# Interface mutations in a minibinder against a Pseudomonas CobW/HypB/UreG protein

The target surface covered by the binder consisted of two helical stretches and an adjoining loop, where acidic side chains surrounded a largely nonpolar patch. It belonged to a CobW/HypB/UreG nucleotide-binding domain-containing protein from Pseudomonas, and the sequence used may represent a single domain. All structures and changes in binding were computed, and none was measured in the laboratory.

Target sequence: MQVQVFIGNAGDGKTSKLQEIQDRLIAAGKNTPIIQAGAYGEDGLLQILEVRAAGGQREILVDDCSRLQILKVLEWRSCAEGDPNFDDLVIHLARQD

Starting minibinder, 63 residues: SSILEKTEEEKEIIKELRKIAHEKGILASTFTNLVREGLAELKEDPEAGKKKILELIEKEAAQ

Predicted starting complex, target first:
Amino acid sequence: MQVQVFIGNAGDGKTSKLQEIQDRLIAAGKNTPIIQAGAYGEDGLLQILEVRAAGGQREILVDDCSRLQILKVLEWRSCAEGDPNFDDLVIHLARQD
Amino acid sequence: SSILEKTEEEKEIIKELRKIAHEKGILASTFTNLVREGLAELKEDPEAGKKKILELIEKEAAQ
């Protein structure tokens, strides 16, 4: 599992790093809506990420993350080390500075 | 100590426990919480911590 963290990406939609990644994924025929992490509590984000991964998404885009939400994703990655269900998963997290 | 500051022994124990939890249908996010519950004991005594987390896995699977 790879976790990429972007700080200062406010999600203005035109030039954000998440938007660039989304555009490439859509062009590759993948439905990759950007998750708004502000809609979820500390543990709710992990549940939605796991549901998306179980549904076959291999690259997941998350905007508006808190520091605690990012920490919980990093803890999840650490505990999932060696689990083949997550080897090819890539999670992109954006936090506004 | 945080989950991010694990020894190699602790990492190997968690890998083994993750396989058991997965076989029992426990979500990886739920498993991470169970590791957190047993983390202090795992760091003090790796074998006692392993047994505690295994008990938490079995309790979770029974729900």
């Amino acid at each position: 599992m790879q976790v990429q963290v972007f700080i200062g990406n406010a999600g203005d939609g035109k030039t954000s790093k998440l938007q660039e990644i989304q555009d490439r994924l859509i062009a590759a025929g993948k439905n990759t809506p950007i998750i708004q992490a502000g809609a979820y509590g500390e543990d709710g984000l992990l549940q939605i990420l796991e549901v998306r991964a179980a549904g076959g998404q291999r690259e997941i885009l998350v905007d508006d993350c808190s520091r605690l939400q990012i920490l919980k994703v990093l803890e999840w990655r650490s505990c999932a080390e060696g689990d083949p269900n997550f080897d090819d998963l890539v999670i992109h997290l954006a936090r506004q500075d | 100590s945080s989950i991010l500051e694990k020894t190699e022994e602790e990492k190997e124990i968690i890998k083994e426990l993750r396989k058991i939890a997965h076989e029992k249908g426990i979500l990886a996010s739920t498993f991470t919480n169970l590791v957190r519950e047993g983390l202090a004991e795992l760091k003090e005594d790796p074998e006692a911590g392993k047994k505690k987390i295994l008990e938490l896995i079995e309790k979770e699977a029974a729900q």

In the starting model, the binder's N-terminal loop lay against target Leu74, Glu75, Ser78 and Cys79, while its helix 1 reached target Asp83 and Asn85. Binder helix 2 ran from target Leu46 and Glu50 across target Trp76, Cys79 and Phe86. Each design carried one mutation and was compared with its parent, the best design so far. Below, target residues are labelled as such, and all others belong to the binder.

## Helix 2 and the N-terminal loop

The p.Val35Arg mutation was predicted to weaken binding greatly. Val35 in helix 2 had rested against target Cys79, whereas the arginine design could not be placed reliably on the target. A long, charged side chain probably fitted poorly into a site occupied by a compact nonpolar one.

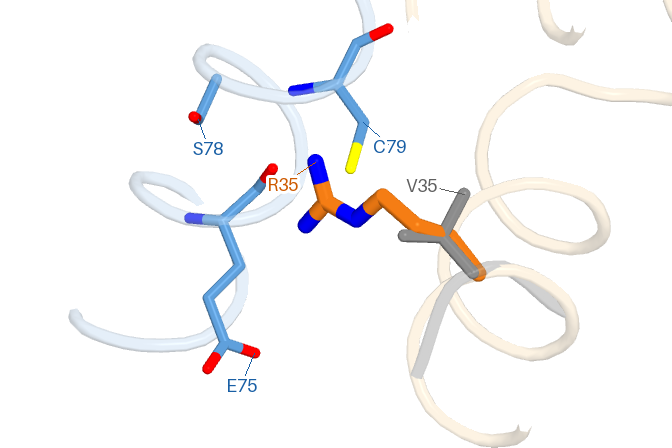
The p.Val35Arg design laid onto its parent's pose, with the old side chain in gray, the new one in orange, and target Glu75, Ser78 and Cys79 in blue. Throughout, dashed lines are the polar contacts of just the one model drawn; the description keeps to bonds found in a majority of the models.

In the N-terminal loop, p.Ile3His was strongly disfavored by the calculation. Isoleucine had lain against target Glu75 and Cys79, and no dependable binding mode emerged with histidine. Its polar ring may have been a poor substitute for a branched hydrocarbon.

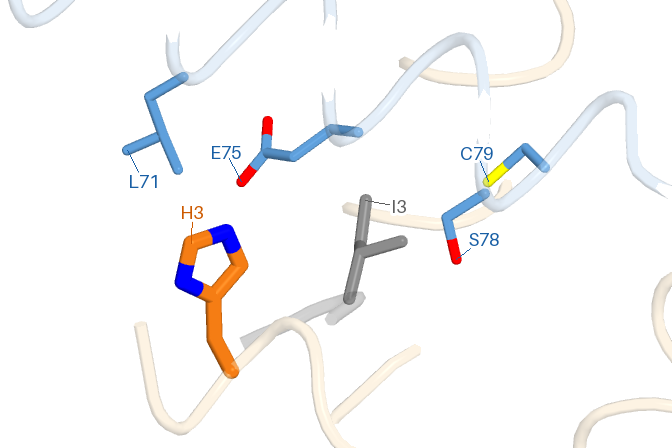
The p.Ile3His design laid onto its parent's pose, near target Leu71, Glu75, Ser78 and Cys79.

With p.Leu4Pro, predicted binding was much weaker. Leu4 had covered target Leu74 and Glu75, but the proline design's position was uncertain. Proline has less reach and restricts the backbone, either of which could have unsettled the loop.

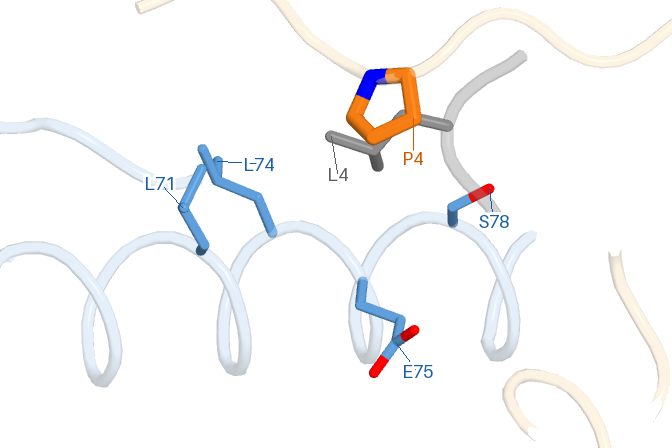
The p.Leu4Pro site with target Leu71, Leu74, Glu75 and Ser78.

The helix 2 mutation p.Asn33Ser left predicted binding about the same. Both side chains only grazed target Asp43, suggesting that little depended on this contact. The starting sequence remained the best design so far.

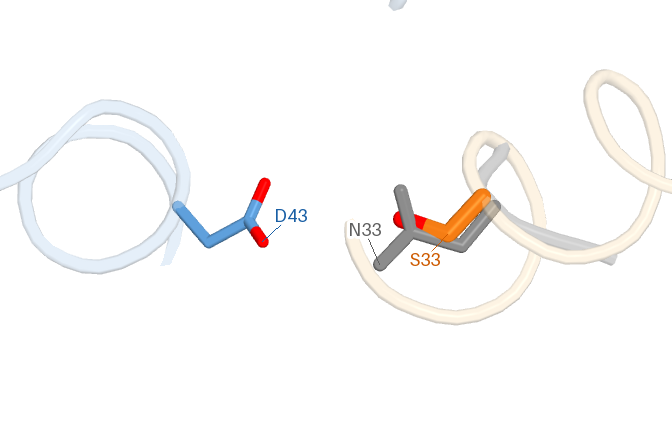
The p.Asn33Ser site beside target Asp43.

## Helix 1 and the target's acidic loop

The p.His22Lys mutation was predicted to strengthen binding. His22 had formed a hydrogen bond with target Asn85, whereas lysine lay along target Asp83 and formed a salt bridge with it. Elsewhere, Ala28 lost its packing against target Trp76. Lysine is more consistently positive than histidine, which plausibly suited this acidic loop. The mutation was carried forward.

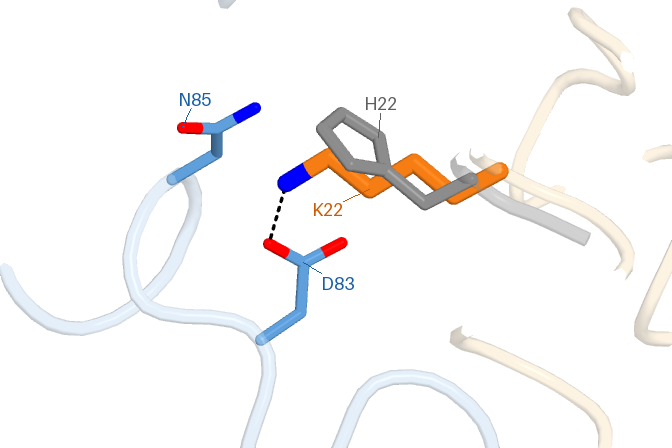
The p.His22Lys site with target Asp83 and Asn85.

Added to the Lys22 design, p.Ile14Trp underperformed by a wide margin in silico. Ile14 had made only marginal contact with target Cys79, yet the tryptophan design yielded no trustworthy pose. The bulky indole may have crowded the interface or disturbed the binder's own packing.

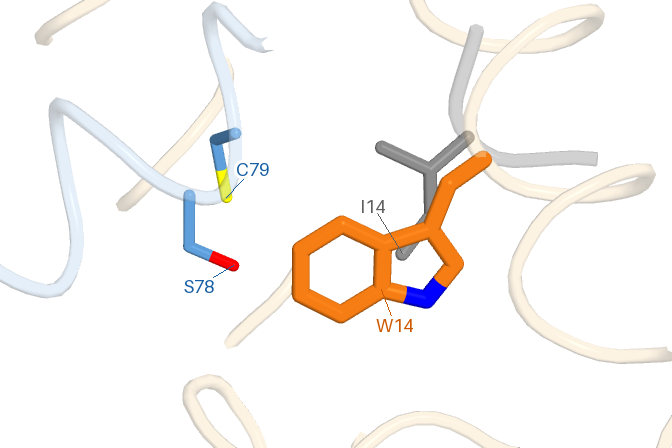
The p.Ile14Trp site near target Ser78 and Cys79.

The p.Arg18Lys mutation was expected to hurt considerably. Lysine kept arginine's salt bridge to target Asp83 and also packed against that residue, while Lys15 lost its contact with target Glu81. These differences did not readily explain so large a drop, but positive charge alone appeared insufficient. Ile14 and Arg18 were both retained.

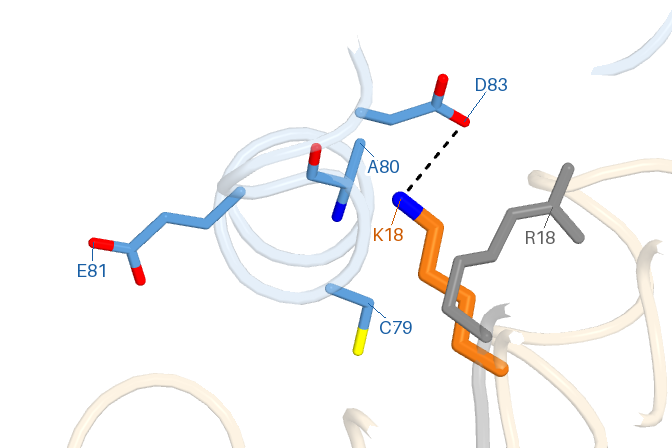
The p.Arg18Lys site with target Cys79, Ala80, Glu81 and Asp83.

## Helix 2 and the nonpolar patch

At the start of helix 2, p.Ala28Leu outperformed the best design so far in silico. Alanine had touched target Phe86 and made a backbone hydrogen bond to target Glu50. Leucine gave up that bond but reached target Trp76, Cys79, Ala80 and Phe86. Packing of Leu27 against target Glu50 and of Thr32 against target Trp76 was also lost. Fuller coverage of the nonpolar patch probably outweighed these losses, and Leu28 was carried forward with Lys22.

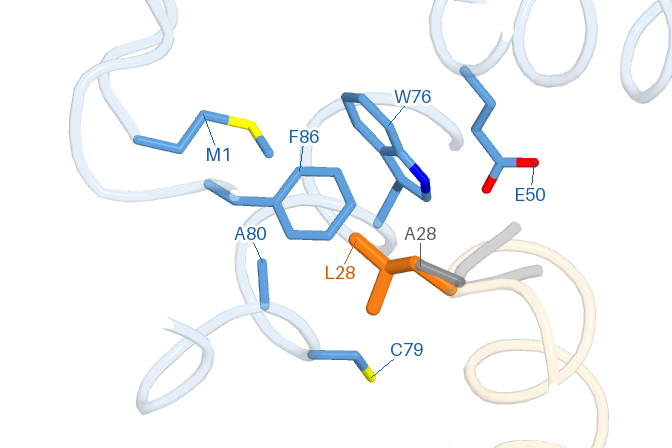
The p.Ala28Leu site among target Met1, Glu50, Trp76, Cys79, Ala80 and Phe86.

The p.Leu34Phe design was roughly level with its parent in the calculation and was not kept. Neither side chain made a persistent contact with the target, and the larger ring seemed to be tolerated at this position in helix 2.

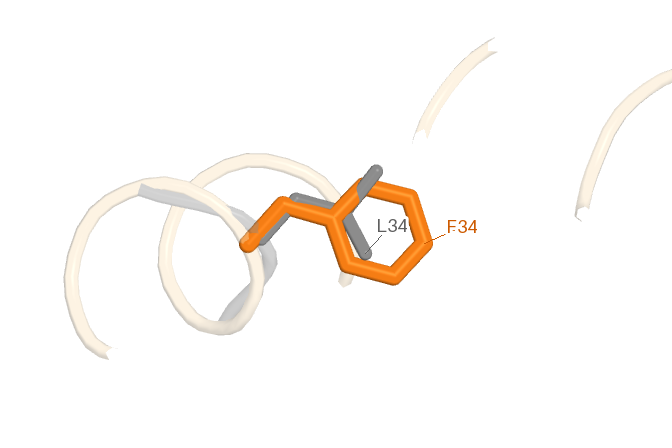
The p.Leu34Phe site, with no target residue close enough to be drawn.

For p.Leu28Phe, predicted binding was far weaker, so leucine stayed. Phenylalanine met the same nonpolar target residues and restored the backbone bond to target Glu50, while Ile3 gained packing against target Cys79 and Leu27 against target Glu50. However, Lys15, Lys22 and Phe31 lost their packing against target Glu81, Asp83 and Cys79, respectively. The rigid ring may have been accommodated only by displacing other parts of the binder.

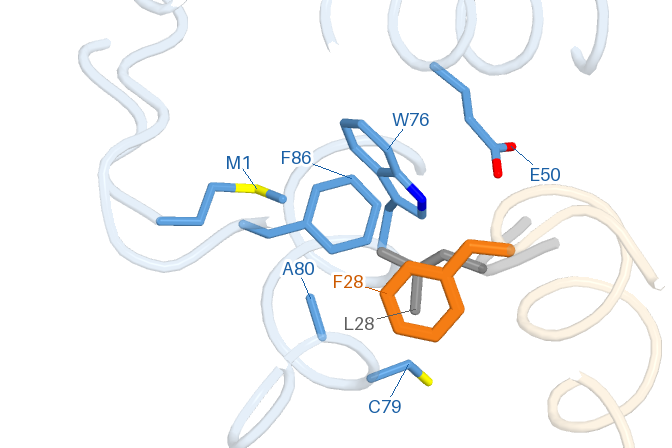
The p.Leu28Phe site among target Met1, Glu50, Trp76, Cys79, Ala80 and Phe86.

## The N-terminal loop and the periphery

The p.Leu4Tyr mutation was predicted to weaken binding. Tyrosine preserved leucine's contact with target Glu75 but not the one with target Leu74, although Thr32 regained packing against target Trp76. Together with the proline result, this suggested that leucine's shape suited the nonpolar surface around target Leu74.

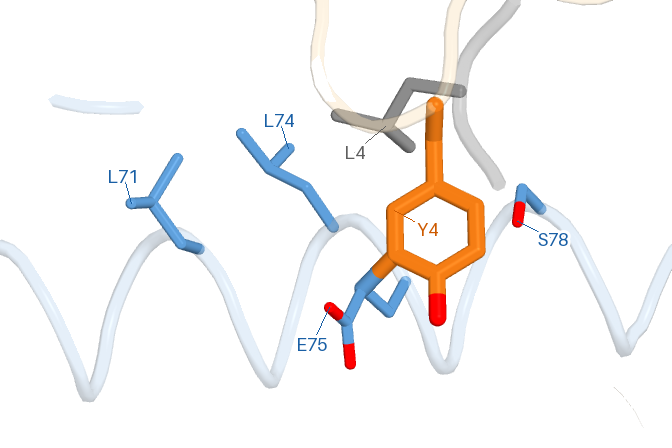
The p.Leu4Tyr site with target Leu71, Leu74, Glu75 and Ser78.

At the neighboring position, p.Ile3Asn was disfavored by the calculation. In the parent, Ile3 packed against target Glu75 and made a backbone hydrogen bond to target Ser78, whereas asparagine held no lasting contact. Leu4 also came away from target Leu74, while Ile14 gained packing against target Cys79. As with histidine, a polar replacement appeared less able to seat the loop.

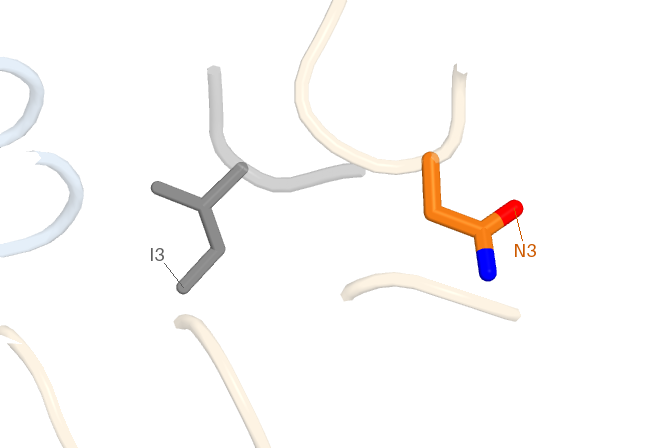
The p.Ile3Asn site with the old binder laid onto the new pose and no target residue close enough to be drawn.

The p.Lys6His mutation was expected to hurt. Lysine's hydrogen bond to target Ser78 gave way to a glancing contact, probably because the shorter, stiffer histidine could not place a polar group as well.

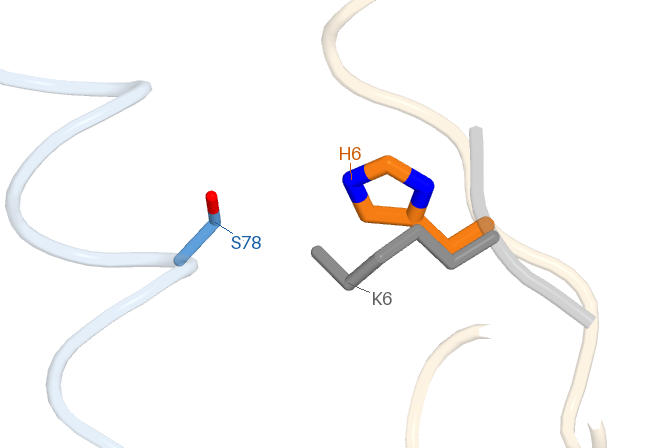
The p.Lys6His site beside target Ser78.

In helix 3, p.Lys51Ala made no appreciable difference to predicted binding. Neither residue engaged the target consistently. None of these loop or helix 3 mutations was kept, and the best design so far still carried only Lys22 and Leu28 as changes.

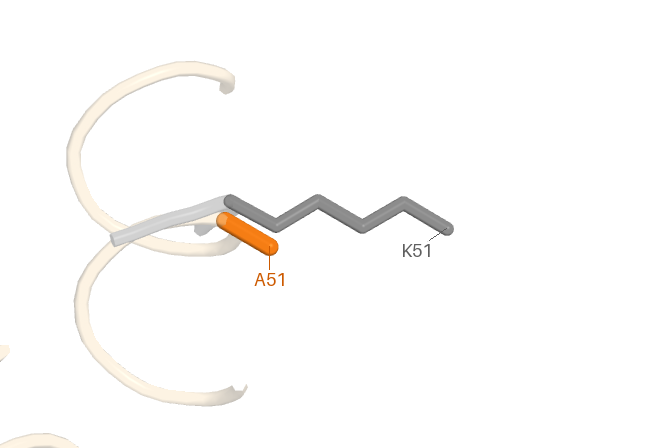
The p.Lys51Ala site, with no target residue near enough to appear.

## The start of helix 2 and target Glu50

The p.Ser29Thr mutation was favored by the calculation. Threonine preserved serine's packing against target Leu46 and its backbone and side-chain hydrogen bonds to target Glu50, and it added a hydrogen bond to target Trp76. Target Glu50 also recovered its packing with Leu27 and its bond to the Leu28 backbone. The extra methyl group may have helped orient the hydroxyl at the helix end, where exposed backbone amides suit an acidic partner. Thr29 was carried forward.

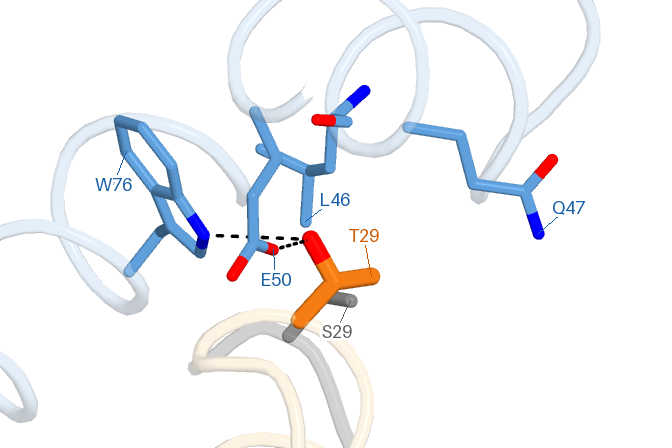
The p.Ser29Thr site with target Leu46, Gln47, Glu50 and Trp76.

In the loop before helix 2, p.Leu27Pro performed about as well as the Thr29 design in silico and was not adopted. Leucine's packing against target Glu50 dwindled to a slight touch with proline, and Ser1 lost contact with target Leu71. Neither interaction appeared essential.

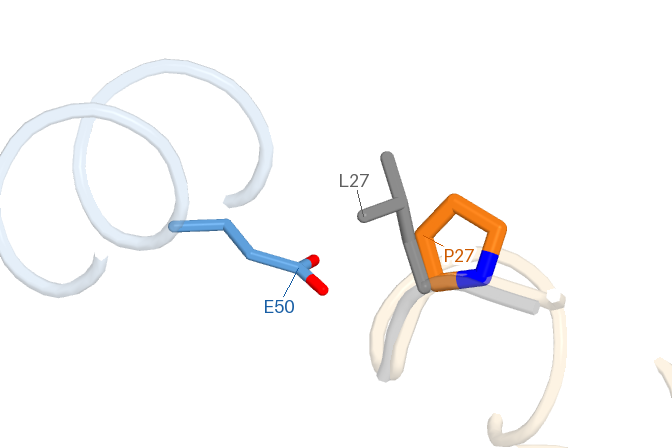
The p.Leu27Pro site beside target Glu50.

With p.Leu28Ser, predicted binding was essentially unchanged, and leucine was retained. Serine kept the backbone bond to target Glu50 and the packing against target Trp76 and Phe86, but no longer reached target Cys79 or Ala80. It formed a hydrogen bond to target Trp76 as Thr29 lost its own. Lys15 and Lys22 lost packing on the acidic loop, whereas Arg18 gained packing against target Asp83 and a hydrogen bond to the backbone of target Gly82. The Ile3 backbone also bonded to target Ser78. These gains may have offset the smaller nonpolar contact, so leucine's bulk was not required with Thr29 present.

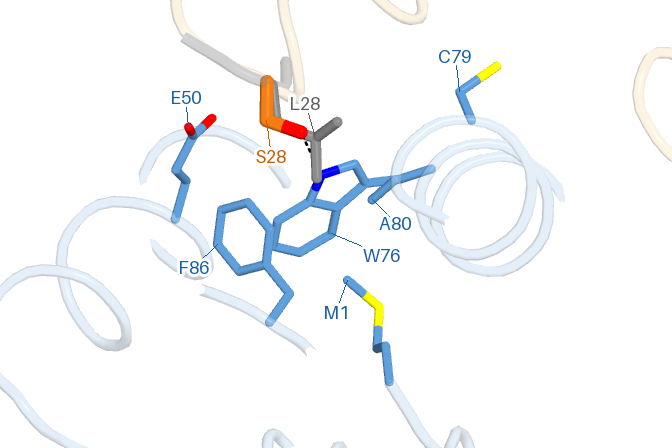
The p.Leu28Ser site among target Met1, Glu50, Trp76, Cys79, Ala80 and Phe86.

Repeated in the Thr29 design, p.Leu28Phe was again predicted to weaken binding sharply and was discarded. Position 28 kept all its partners, Ile3 gained a backbone bond to target Ser78, and Thr32 met target Trp76. Packing was lost between Ser1 and target Leu71, Lys22 and target Asp83, and Phe31 and target Cys79. The Lys22 and Phe31 losses occurred in both phenylalanine designs, supporting the inference that the ring was too large for the site.

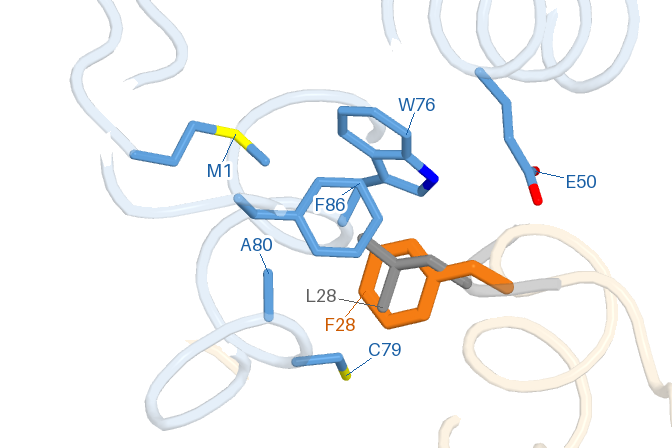
The p.Leu28Phe site with target Met1, Glu50, Trp76, Cys79, Ala80 and Phe86.

## Helix 1 beside target Cys79

The p.Ile14Met mutation was expected neither to help nor to hurt, and was not kept. Like isoleucine, methionine only brushed target Cys79. Ile3 gained a backbone bond to target Ser78, while Ser1 and Thr32 lost packing against target Leu71 and Glu75, respectively. A flexible side chain of similar size apparently fitted where tryptophan had not.

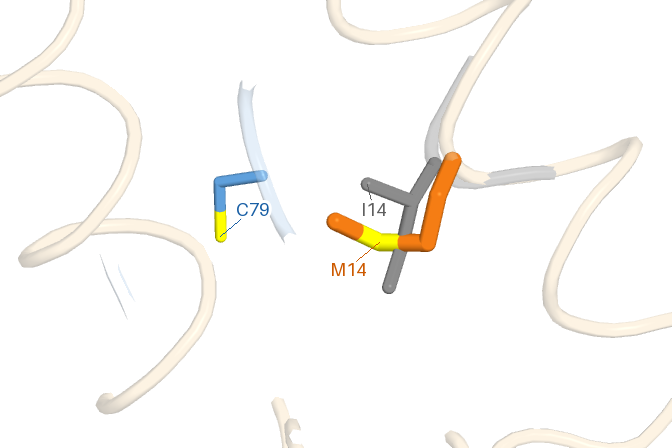
The p.Ile14Met site beside target Cys79.

## The whole interface

The best design overall was p.His22Lys + p.Ala28Leu + p.Ser29Thr. Its predicted binding was far stronger than that of the starting design, and its interface was modelled with confidence. In this model, Lys22 also formed a hydrogen bond with target Asn85.

Final sequence: SSILEKTEEEKEIIKELRKIAKEKGILLTTFTNLVREGLAELKEDPEAGKKKILELIEKEAAQ

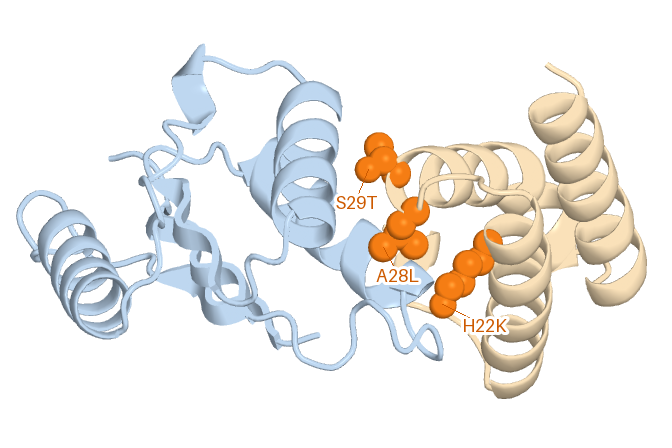
The whole final complex, with the target in pale blue, the binder in pale orange, and the side chains that differ from the start as orange spheres.

The predictions favored a binder that engaged three parts of this target together. At the start of helix 2, they favored threonine at position 29, hydrogen-bonded to target Glu50 and Trp76, and leucine at position 28 on the nonpolar patch, although serine did about as well there alongside Thr29. Farther along that helix, compact Val35 suited target Cys79. At the acidic loop, the preferred arrangement placed two positive side chains against target Asp83, with arginine at position 18 and lysine at 22. Along the target helix bearing Leu74, Glu75 and Ser78, the calculations preferred aliphatic Ile3 and Leu4 and the long hydrogen-bond donor Lys6.

Positions 27, 33, 34 and 51 each tolerated the one replacement tried, and position 14 tolerated methionine, all without predicted gain. The predictions argued against large aromatic rings at positions 14 and 28, polar residues at 3, proline or tyrosine at 4, histidine at 6, lysine at 18 and arginine at 35.